Nanobody mutations against an EthD family reductase

The nanobody in this exercise covers a mostly helical patch on an EthD family reductase from Cobetia crustatorum. Nothing here is measured in a lab: every structure and every outcome is a computed prediction.

Target sequence: MIKVNVLYPNGPQATFDFDYYRNTHLPLVAELLGDALQDKHVEMGLDASPGGEKAPYIAIGSLYFATVEAFHASLGPHAEQLMADVINFTNTQPSFQVSELL

Starting nanobody: QVQLQESGGGLVQPGGSLRLSCAASGSLLRFYAVGWYRQAPGKQRELVAAISTGGGTDYADSVKGRFTISRDNAKNTVYLQMNSLKPEDTAVYYCTAFRLSTMTLYWGQGTQVTVSS

Computed backbone of the complex, before any changes:
Amino acid sequence: MIKVNVLYPNGPQATFDFDYYRNTHLPLVAELLGDALQDKHVEMGLDASPGGEKAPYIAIGSLYFATVEAFHASLGPHAEQLMADVINFTNTQPSFQVSELL
Amino acid sequence: QVQLQESGGGLVQPGGSLRLSCAASGSLLRFYAVGWYRQAPGKQRELVAAISTGGGTDYADSVKGRFTISRDNAKNTVYLQMNSLKPEDTAVYYCTAFRLSTMTLYWGQGTQVTVSS
Repeated sequence: MIKVNVLYPNGPQATFDFDYYRNTHLPLVAELLGDALQDKHVEMGLDASPGGEKAPYIAIGSLYFATVEAFHASLGPHAEQLMADVINFTNTQPSFQVSELL
Repeated sequence: QVQLQESGGGLVQPGGSLRLSCAASGSLLRFYAVGWYRQAPGKQRELVAAISTGGGTDYADSVKGRFTISRDNAKNTVYLQMNSLKPEDTAVYYCTAFRLSTMTLYWGQGTQVTVSS
């Protein structure tokens, strides 16, 4: 199983609309990626590390796929549309981590 | 990193024409799918036209036959020719560059187009 983390960096001017992400963006991801998408959720960064430091990410999106091939094939036709929606919920530029669950 | 700068917006009467330009710096546009989006007040930003790295074009239904996207890779510039303009075309127009290999979408700052008598 493959996990794709979408990492939204935190910063003094960072904003993130969690209601839009949960109620509009993630449903759009699920609609476009179809059966290739196994699961999805979003995590809100908390300033609650052991030293009390600010969260390095304001939000983390998580998407789950059976394989890297399933991820690439489902995303490719829809990637630009999904990235164009990012301005509707955040002023941050996401980065991506693709990982295998062990 | 690519930086995008739009120009060519302005006030025009219904039925008129404008040509928008998007000049890129920092990278070559031939490596990107390039598009034009627009946002009218109180509305979501919508795709208007796109041109792929291979030259294939796509248009929103509302602008087909009136708008033409083109690219000049030698000038590192993309254009939107807008003909037969209507009041409903009034919006801020944004140039974009997208690279699938990095999942990165770059936006210009926007140029205002106002269609009004």

Residues are numbered sequentially along each chain, without an antibody numbering scheme. The patch runs along the target's helical surface from L75 to N88, with Q93 in a nearby loop and F96 in a strand. The binder's CDR3 lies across it, with F98 against target A79, E80 and M83, L100 against G76, M103 against L75, A79, M83 and F96, and L105 against M83 and A84. From the binder's framework, Y37 meets target A84, Q44 meets N88, R45 meets I87, and W107 meets A84 and I87.

All mutations are in the binder. Each trial is compared with the parent sequence, the best design up to that point.

Trial 1. How does A33I/L100Y/L105V change predicted affinity for the target? Prediction: it probably lowers it. In the parent, A33 in CDR1 grazes target E80, while L100 and L105 rest on the helical surface. The variant cannot be placed reliably, so its contacts are unknown. Tyrosine may be too bulky beside target G76, or valine too short to reach M83. The starting design remains the parent.

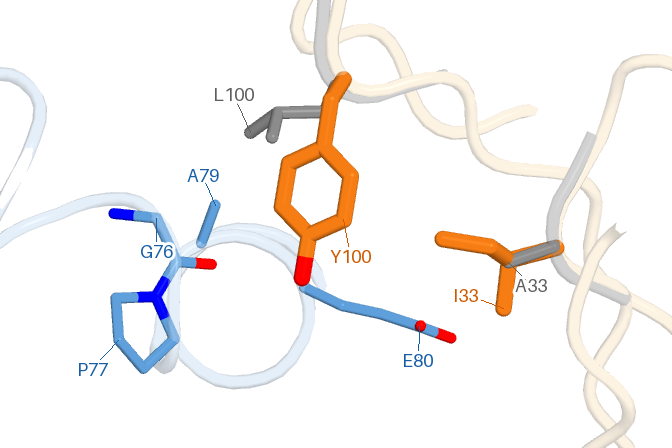
L100Y and A33I overlaid on the parent's pose near target G76, A79 and E80, with old side chains gray, new ones orange and target residues blue. These views use one predicted model apiece and draw its polar contacts as dashes; the description keeps to bonds found in a majority of the models.

Trial 2. Where does F98L/L105F belong: predicted stronger binder, weaker binder, or no change? Prediction: weaker binder. The mutations exchange a ring and a branched side chain between two positions that both touch target M83, and no dependable pose results. Both positions stay hydrophobic, which suggests that shape matters as well as greasiness. The parent is kept.

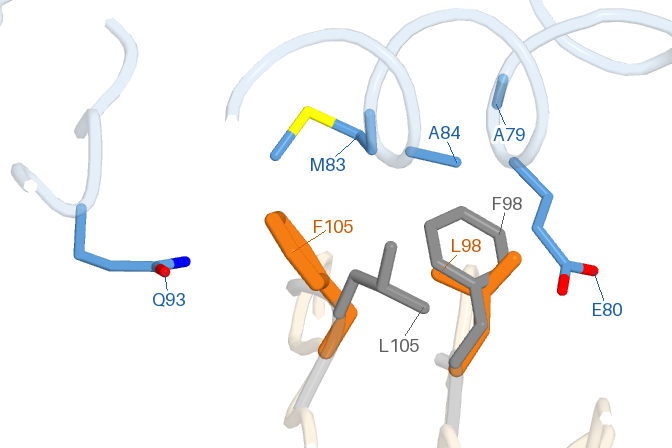
L105F and F98L overlaid on the parent's pose near target A79, E80, M83 and A84.

Trial 3. If the binder carried A33D/T96V/T104G, would its modelled binding get stronger? Prediction: no, it would weaken. Binder A33 and T96 only brush target E80, and T104 brushes Q93. The variant's placement is uncertain. Aspartate could repel the similarly charged E80, and glycine could loosen CDR3, but the trial cannot separate these effects. None is carried forward.

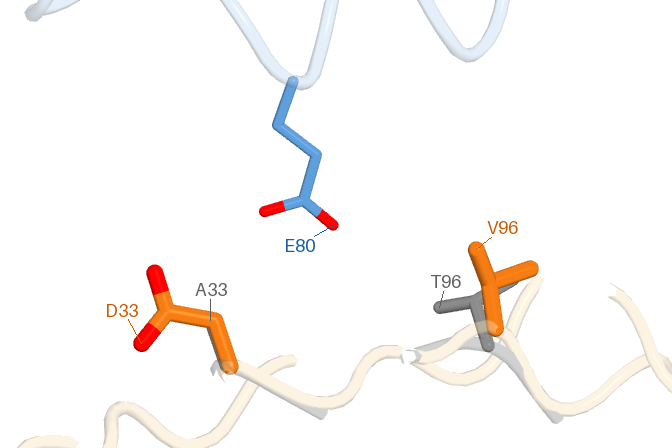
A33D and T96V overlaid on the parent's pose near target E80.

Trial 4. If we introduce F98W/T104A/L105P, does predicted binding go down? Prediction: yes, it drops. Tryptophan enlarges the ring that lies against target A79, E80 and M83, and alanine trims the side chain near Q93. Proline restricts the backbone where leucine covered M83 and A84. Any of these might disturb CDR3, and there is no trustworthy pose to show which. The parent stays.

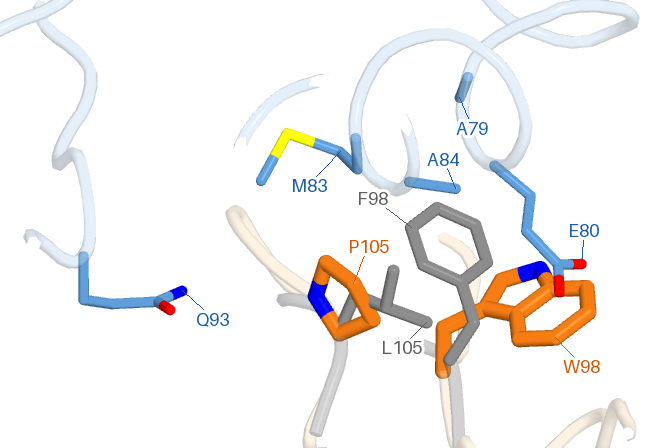
F98W and L105P overlaid on the parent's pose near target A79, E80, M83 and A84.

Trial 5. What does L100Y/L105R do to predicted affinity? Prediction: it probably lowers it. Both leucines touch the target in the parent, whereas the variant finds no convincing position. Arginine would bring a charge to the nonpolar surface of target M83 and A84, a plausible cost, although tyrosine beside G76 may contribute too. Both mutations are dropped.

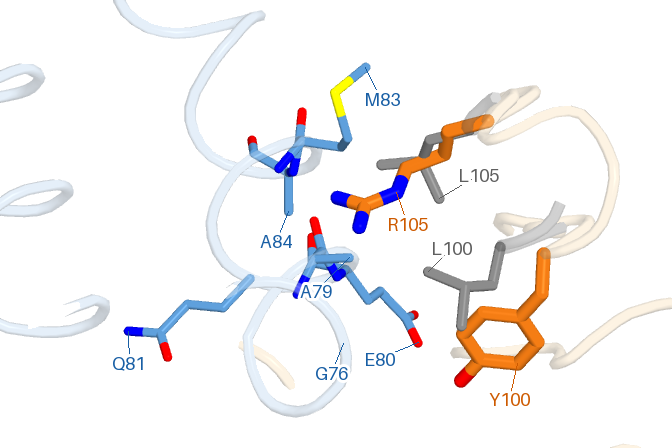
L100Y and L105R overlaid on the parent's pose near target G76, E80, M83 and A84.

Trial 6. Is F98T/L105Y expected to give a stronger binder, a weaker binder, or no change? Prediction: a weaker binder. Threonine is much smaller than the phenylalanine that spans target A79, E80 and M83, while tyrosine adds bulk at position 105. The modelled arrangement is unreliable, but a gap beside a crowded spot is one possible explanation. The parent is unchanged.

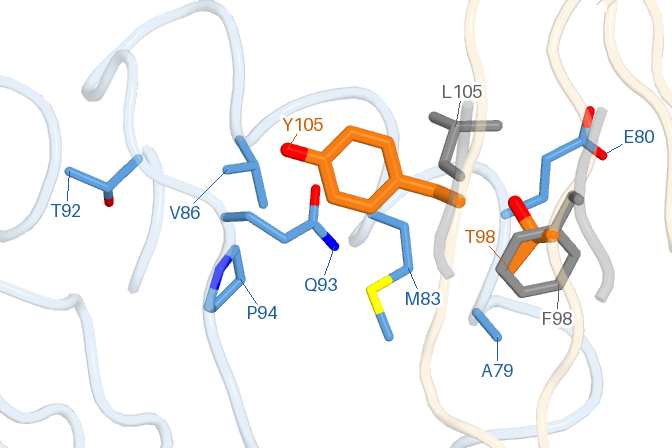
L105Y and F98T with target A79, E80, M83 and Q93.

Trial 7. Would A33R/S101E strengthen predicted binding? Prediction: yes, by a large margin. Where A33 only grazed target E80, the long, positively charged R33 forms a salt bridge with it. Position 101 in CDR3 has no lasting target contact as either serine or glutamate. The salt bridge is the likeliest explanation, though neither mutation is tested alone. Both enter the parent sequence.

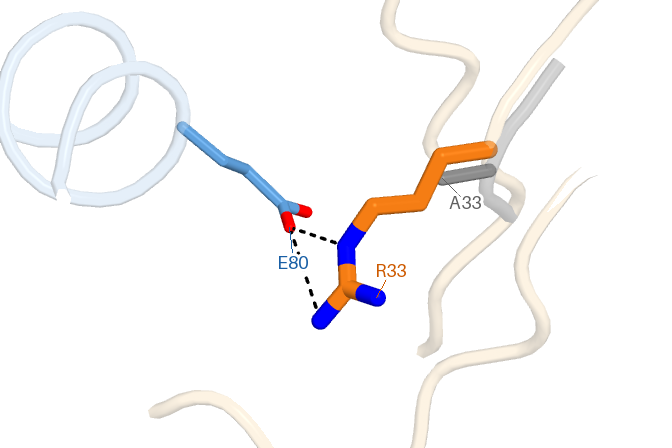
A33R with target E80.

Trial 8. With T96S/T104R added, does modelled binding go down? Prediction: no, it goes up. Binder S96 brushes target E80 much as threonine did. R104, however, lies against target Q93, which the shorter threonine hardly reached. Arginine's length may extend the interface onto this polar loop residue, though serine could share the credit. Both mutations are carried forward.

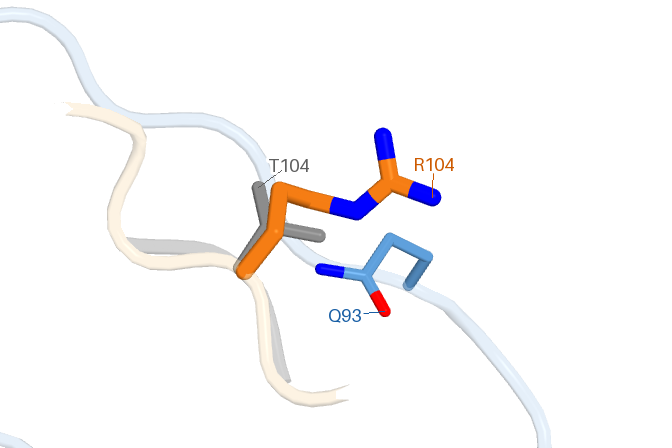
T104R with target Q93.

Trial 9. How does F98Y/R104Q change predicted affinity? Prediction: it probably lowers it sharply. Tyrosine adds a hydroxyl to the ring beside target A79, E80 and M83, and glutamine shortens and neutralizes the side chain that meets Q93. These look like modest changes, yet the variant has no reliable pose, and contacts cannot tell us which matters more. The trial 8 design remains the parent.

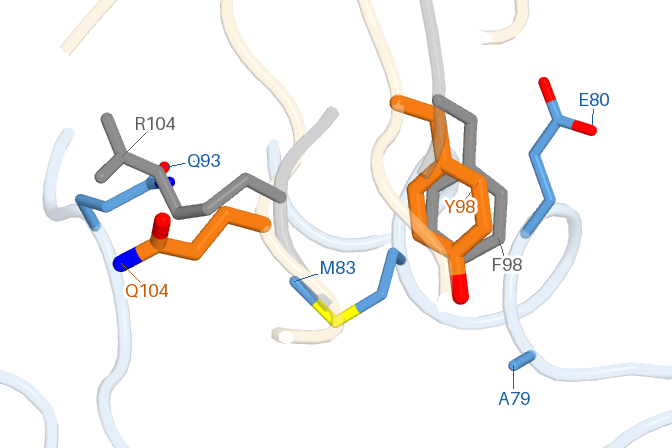
F98Y and R104Q with target A79, E80, M83 and Q93.

Trial 10. Which bin does the modelling give S96N/L105F: stronger binder, weaker binder, or no change? Prediction: a much weaker binder. Both mutations add bulk, one at the fringe of target E80 and the other over M83 and A84. Crowding is a reasonable guess, but the variant's position is too uncertain to confirm it. The parent is retained.

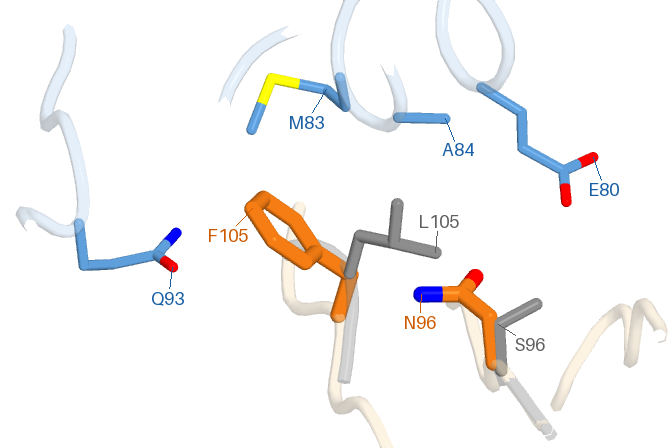
L105F and S96N overlaid on the parent's pose near target E80, M83 and A84.

Trial 11. If the binder carried F98Y/L105F, would predicted binding get stronger? Prediction: no, it would weaken greatly. Y98 keeps target E80 and M83 but loses A79. F105 keeps M83 and A84, adds E80, and makes a backbone hydrogen bond to Q93, while binder Q44 gains contact with target Y20. However, binder Y37 loses the hydrogen bond it makes to E80 in the parent, L100 leaves G76, and M103 leaves A79. The larger side chains seem to shift the binder along the surface, at a cost the new contacts do not repay. The parent stays.

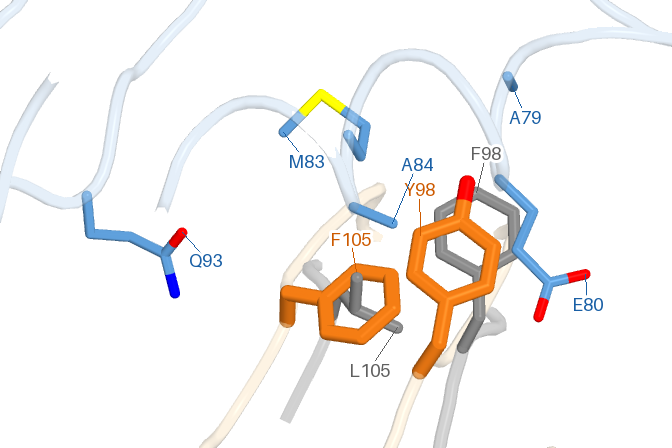
L105F and F98Y with target A79, E80, M83, A84 and Q93.

Trial 12. If we introduce R33G/R104T, does predicted binding fall? Prediction: yes, steeply. Glycine cannot make R33's salt bridge to target E80, and threonine restores the short side chain that only brushed Q93. No credible pose emerges. This fits a useful role for the arginines, without showing how much each contributes. Both stay in the parent.

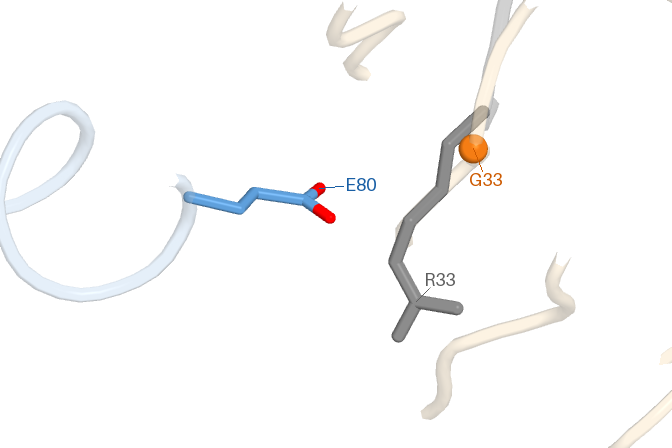
R33G with target E80.

Trial 13. What does L28D/F31I/V34M do to modelled affinity? Prediction: it probably raises it. None of these CDR1 positions touches the target consistently, before or after, so contacts do not explain the gain. The mutations might alter the shape of the loop that presents R33, but that is conjecture. All three join the parent sequence.

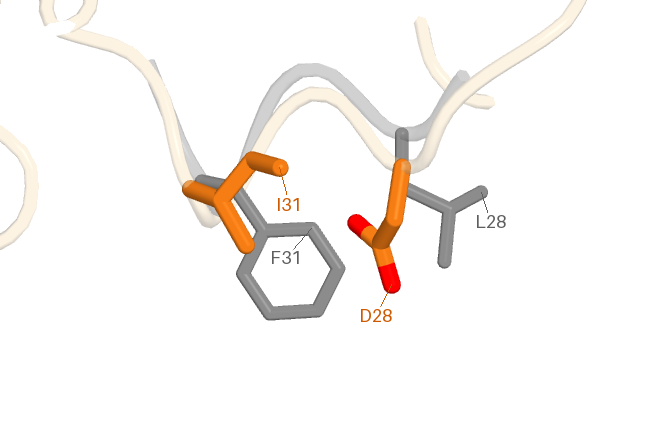
L28D and F31I, with no target residue close enough to be drawn.

Trial 14. Does R33Y/L105W give a predicted stronger binder, weaker binder, or no change? Prediction: a much weaker binder. Tyrosine lacks the charge that pairs with target E80, and tryptophan is far larger than the leucine over M83 and A84. Either could account for the result, and the variant cannot be positioned with confidence. The trial 13 design remains the parent.

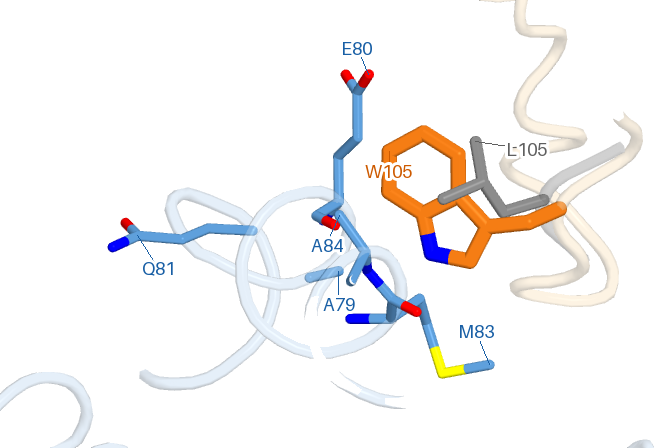
L105W overlaid on the parent's pose near target E80, M83 and A84.

Trial 15. Would F98Y/L100P/L105Q make the expected binding stronger? Prediction: no, it would be far weaker. Y98 holds the same target contacts as phenylalanine, but P100 loses G76. Q105 keeps A84 and gains a backbone hydrogen bond to Q93, yet gives up M83. Binder R33 makes extra contact with target E80, while Y37 loses its hydrogen bond to that residue, Q44 leaves N88, and M103 leaves A79. As in trial 11, a new bond to Q93 appears not to make up for lost contacts along the helical surface. The parent is kept.

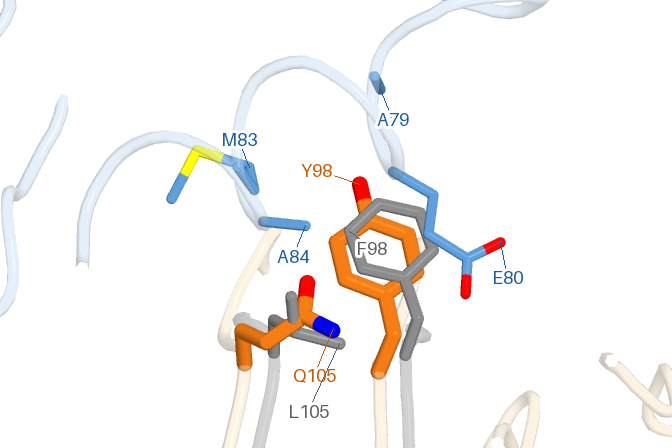
F98Y and L105Q with target A79, E80, M83 and A84.

Trial 16. With F98N/L100S, does predicted binding go down? Prediction: yes, it drops sharply. Smaller polar side chains replace the hydrophobic ones covering target G76, A79, E80 and M83. The variant has no dependable pose, perhaps because too little nonpolar surface remains to bury against the target. Neither mutation is kept.

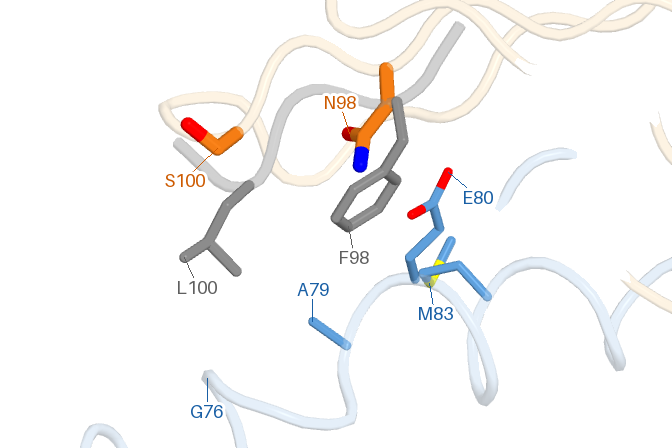
F98N and L100S with target G76, A79, E80 and M83.

Trial 17. How does F98V/L100F change predicted affinity? Prediction: it probably lowers it a great deal. Both positions stay hydrophobic, but the side chain over target A79 and M83 shrinks while the one beside G76 grows. The placement is again uncertain. As in trial 2, moving the ring elsewhere does not seem to substitute for F98. The parent is unchanged.

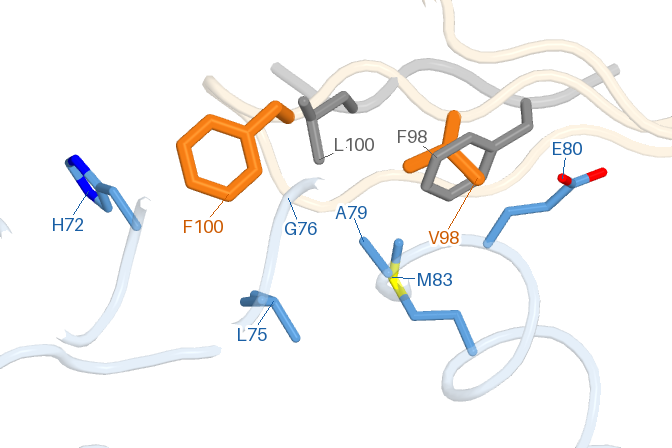
F98V and L100F with target L75, G76, A79, E80 and M83.

The best design overall comes from trial 13 and carries L28D/F31I/A33R/V34M/T96S/S101E/T104R. It is predicted to bind far better than the starting nanobody, with moderate confidence in the modelled interface.

Final nanobody: QVQLQESGGGLVQPGGSLRLSCAASGSDLRIYRMGWYRQAPGKQRELVAAISTGGGTDYADSVKGRFTISRDNAKNTVYLQMNSLKPEDTAVYYCSAFRLETMRLYWGQGTQVTVSS

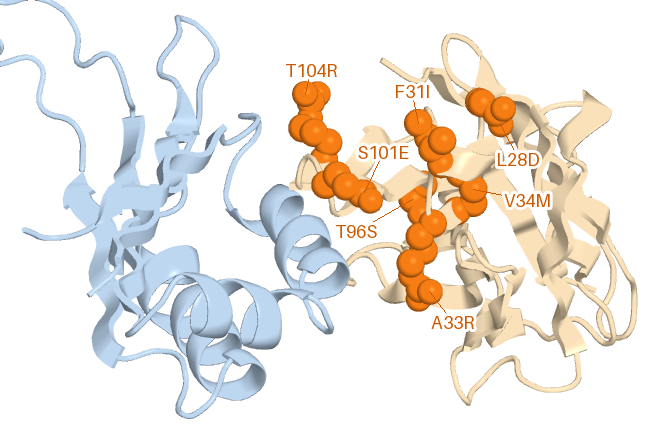
The whole final complex, with the target pale blue, the binder pale orange, and side chains that differ from the start as orange spheres.

What does this target want from a binder? The predictions favor a closely fitted hydrophobic center: a phenylalanine ring at binder position 98 over target A79, E80 and M83, leucine at 100 against G76, flexible M103 across L75, A79, M83 and F96, and leucine at 105 over M83 and A84. Framework residues extend the interface, with Y37 and W107 on target A84, and R45 and W107 on I87. M103 and the framework are never mutated, so their roles rest on modelled contacts alone.

Around that center, the predictions favor polar partners. Target E80 takes a salt bridge from binder R33 and a hydrogen bond from Y37, with a small serine at 96 nearby. The long R104 reaches target Q93, and binder Q44 hydrogen-bonds to target Y20 while touching N88.

The predictions argue against giving up the positive charge at 33, shortening R104, or changing the size, shape or polarity of F98, L100 and L105. Every variant that alters one of those three hydrophobic residues fares worse, even when it gains new contacts. Because the mutations always come in combination, these preferences describe a pattern across trials and do not establish the effect of any single substitution.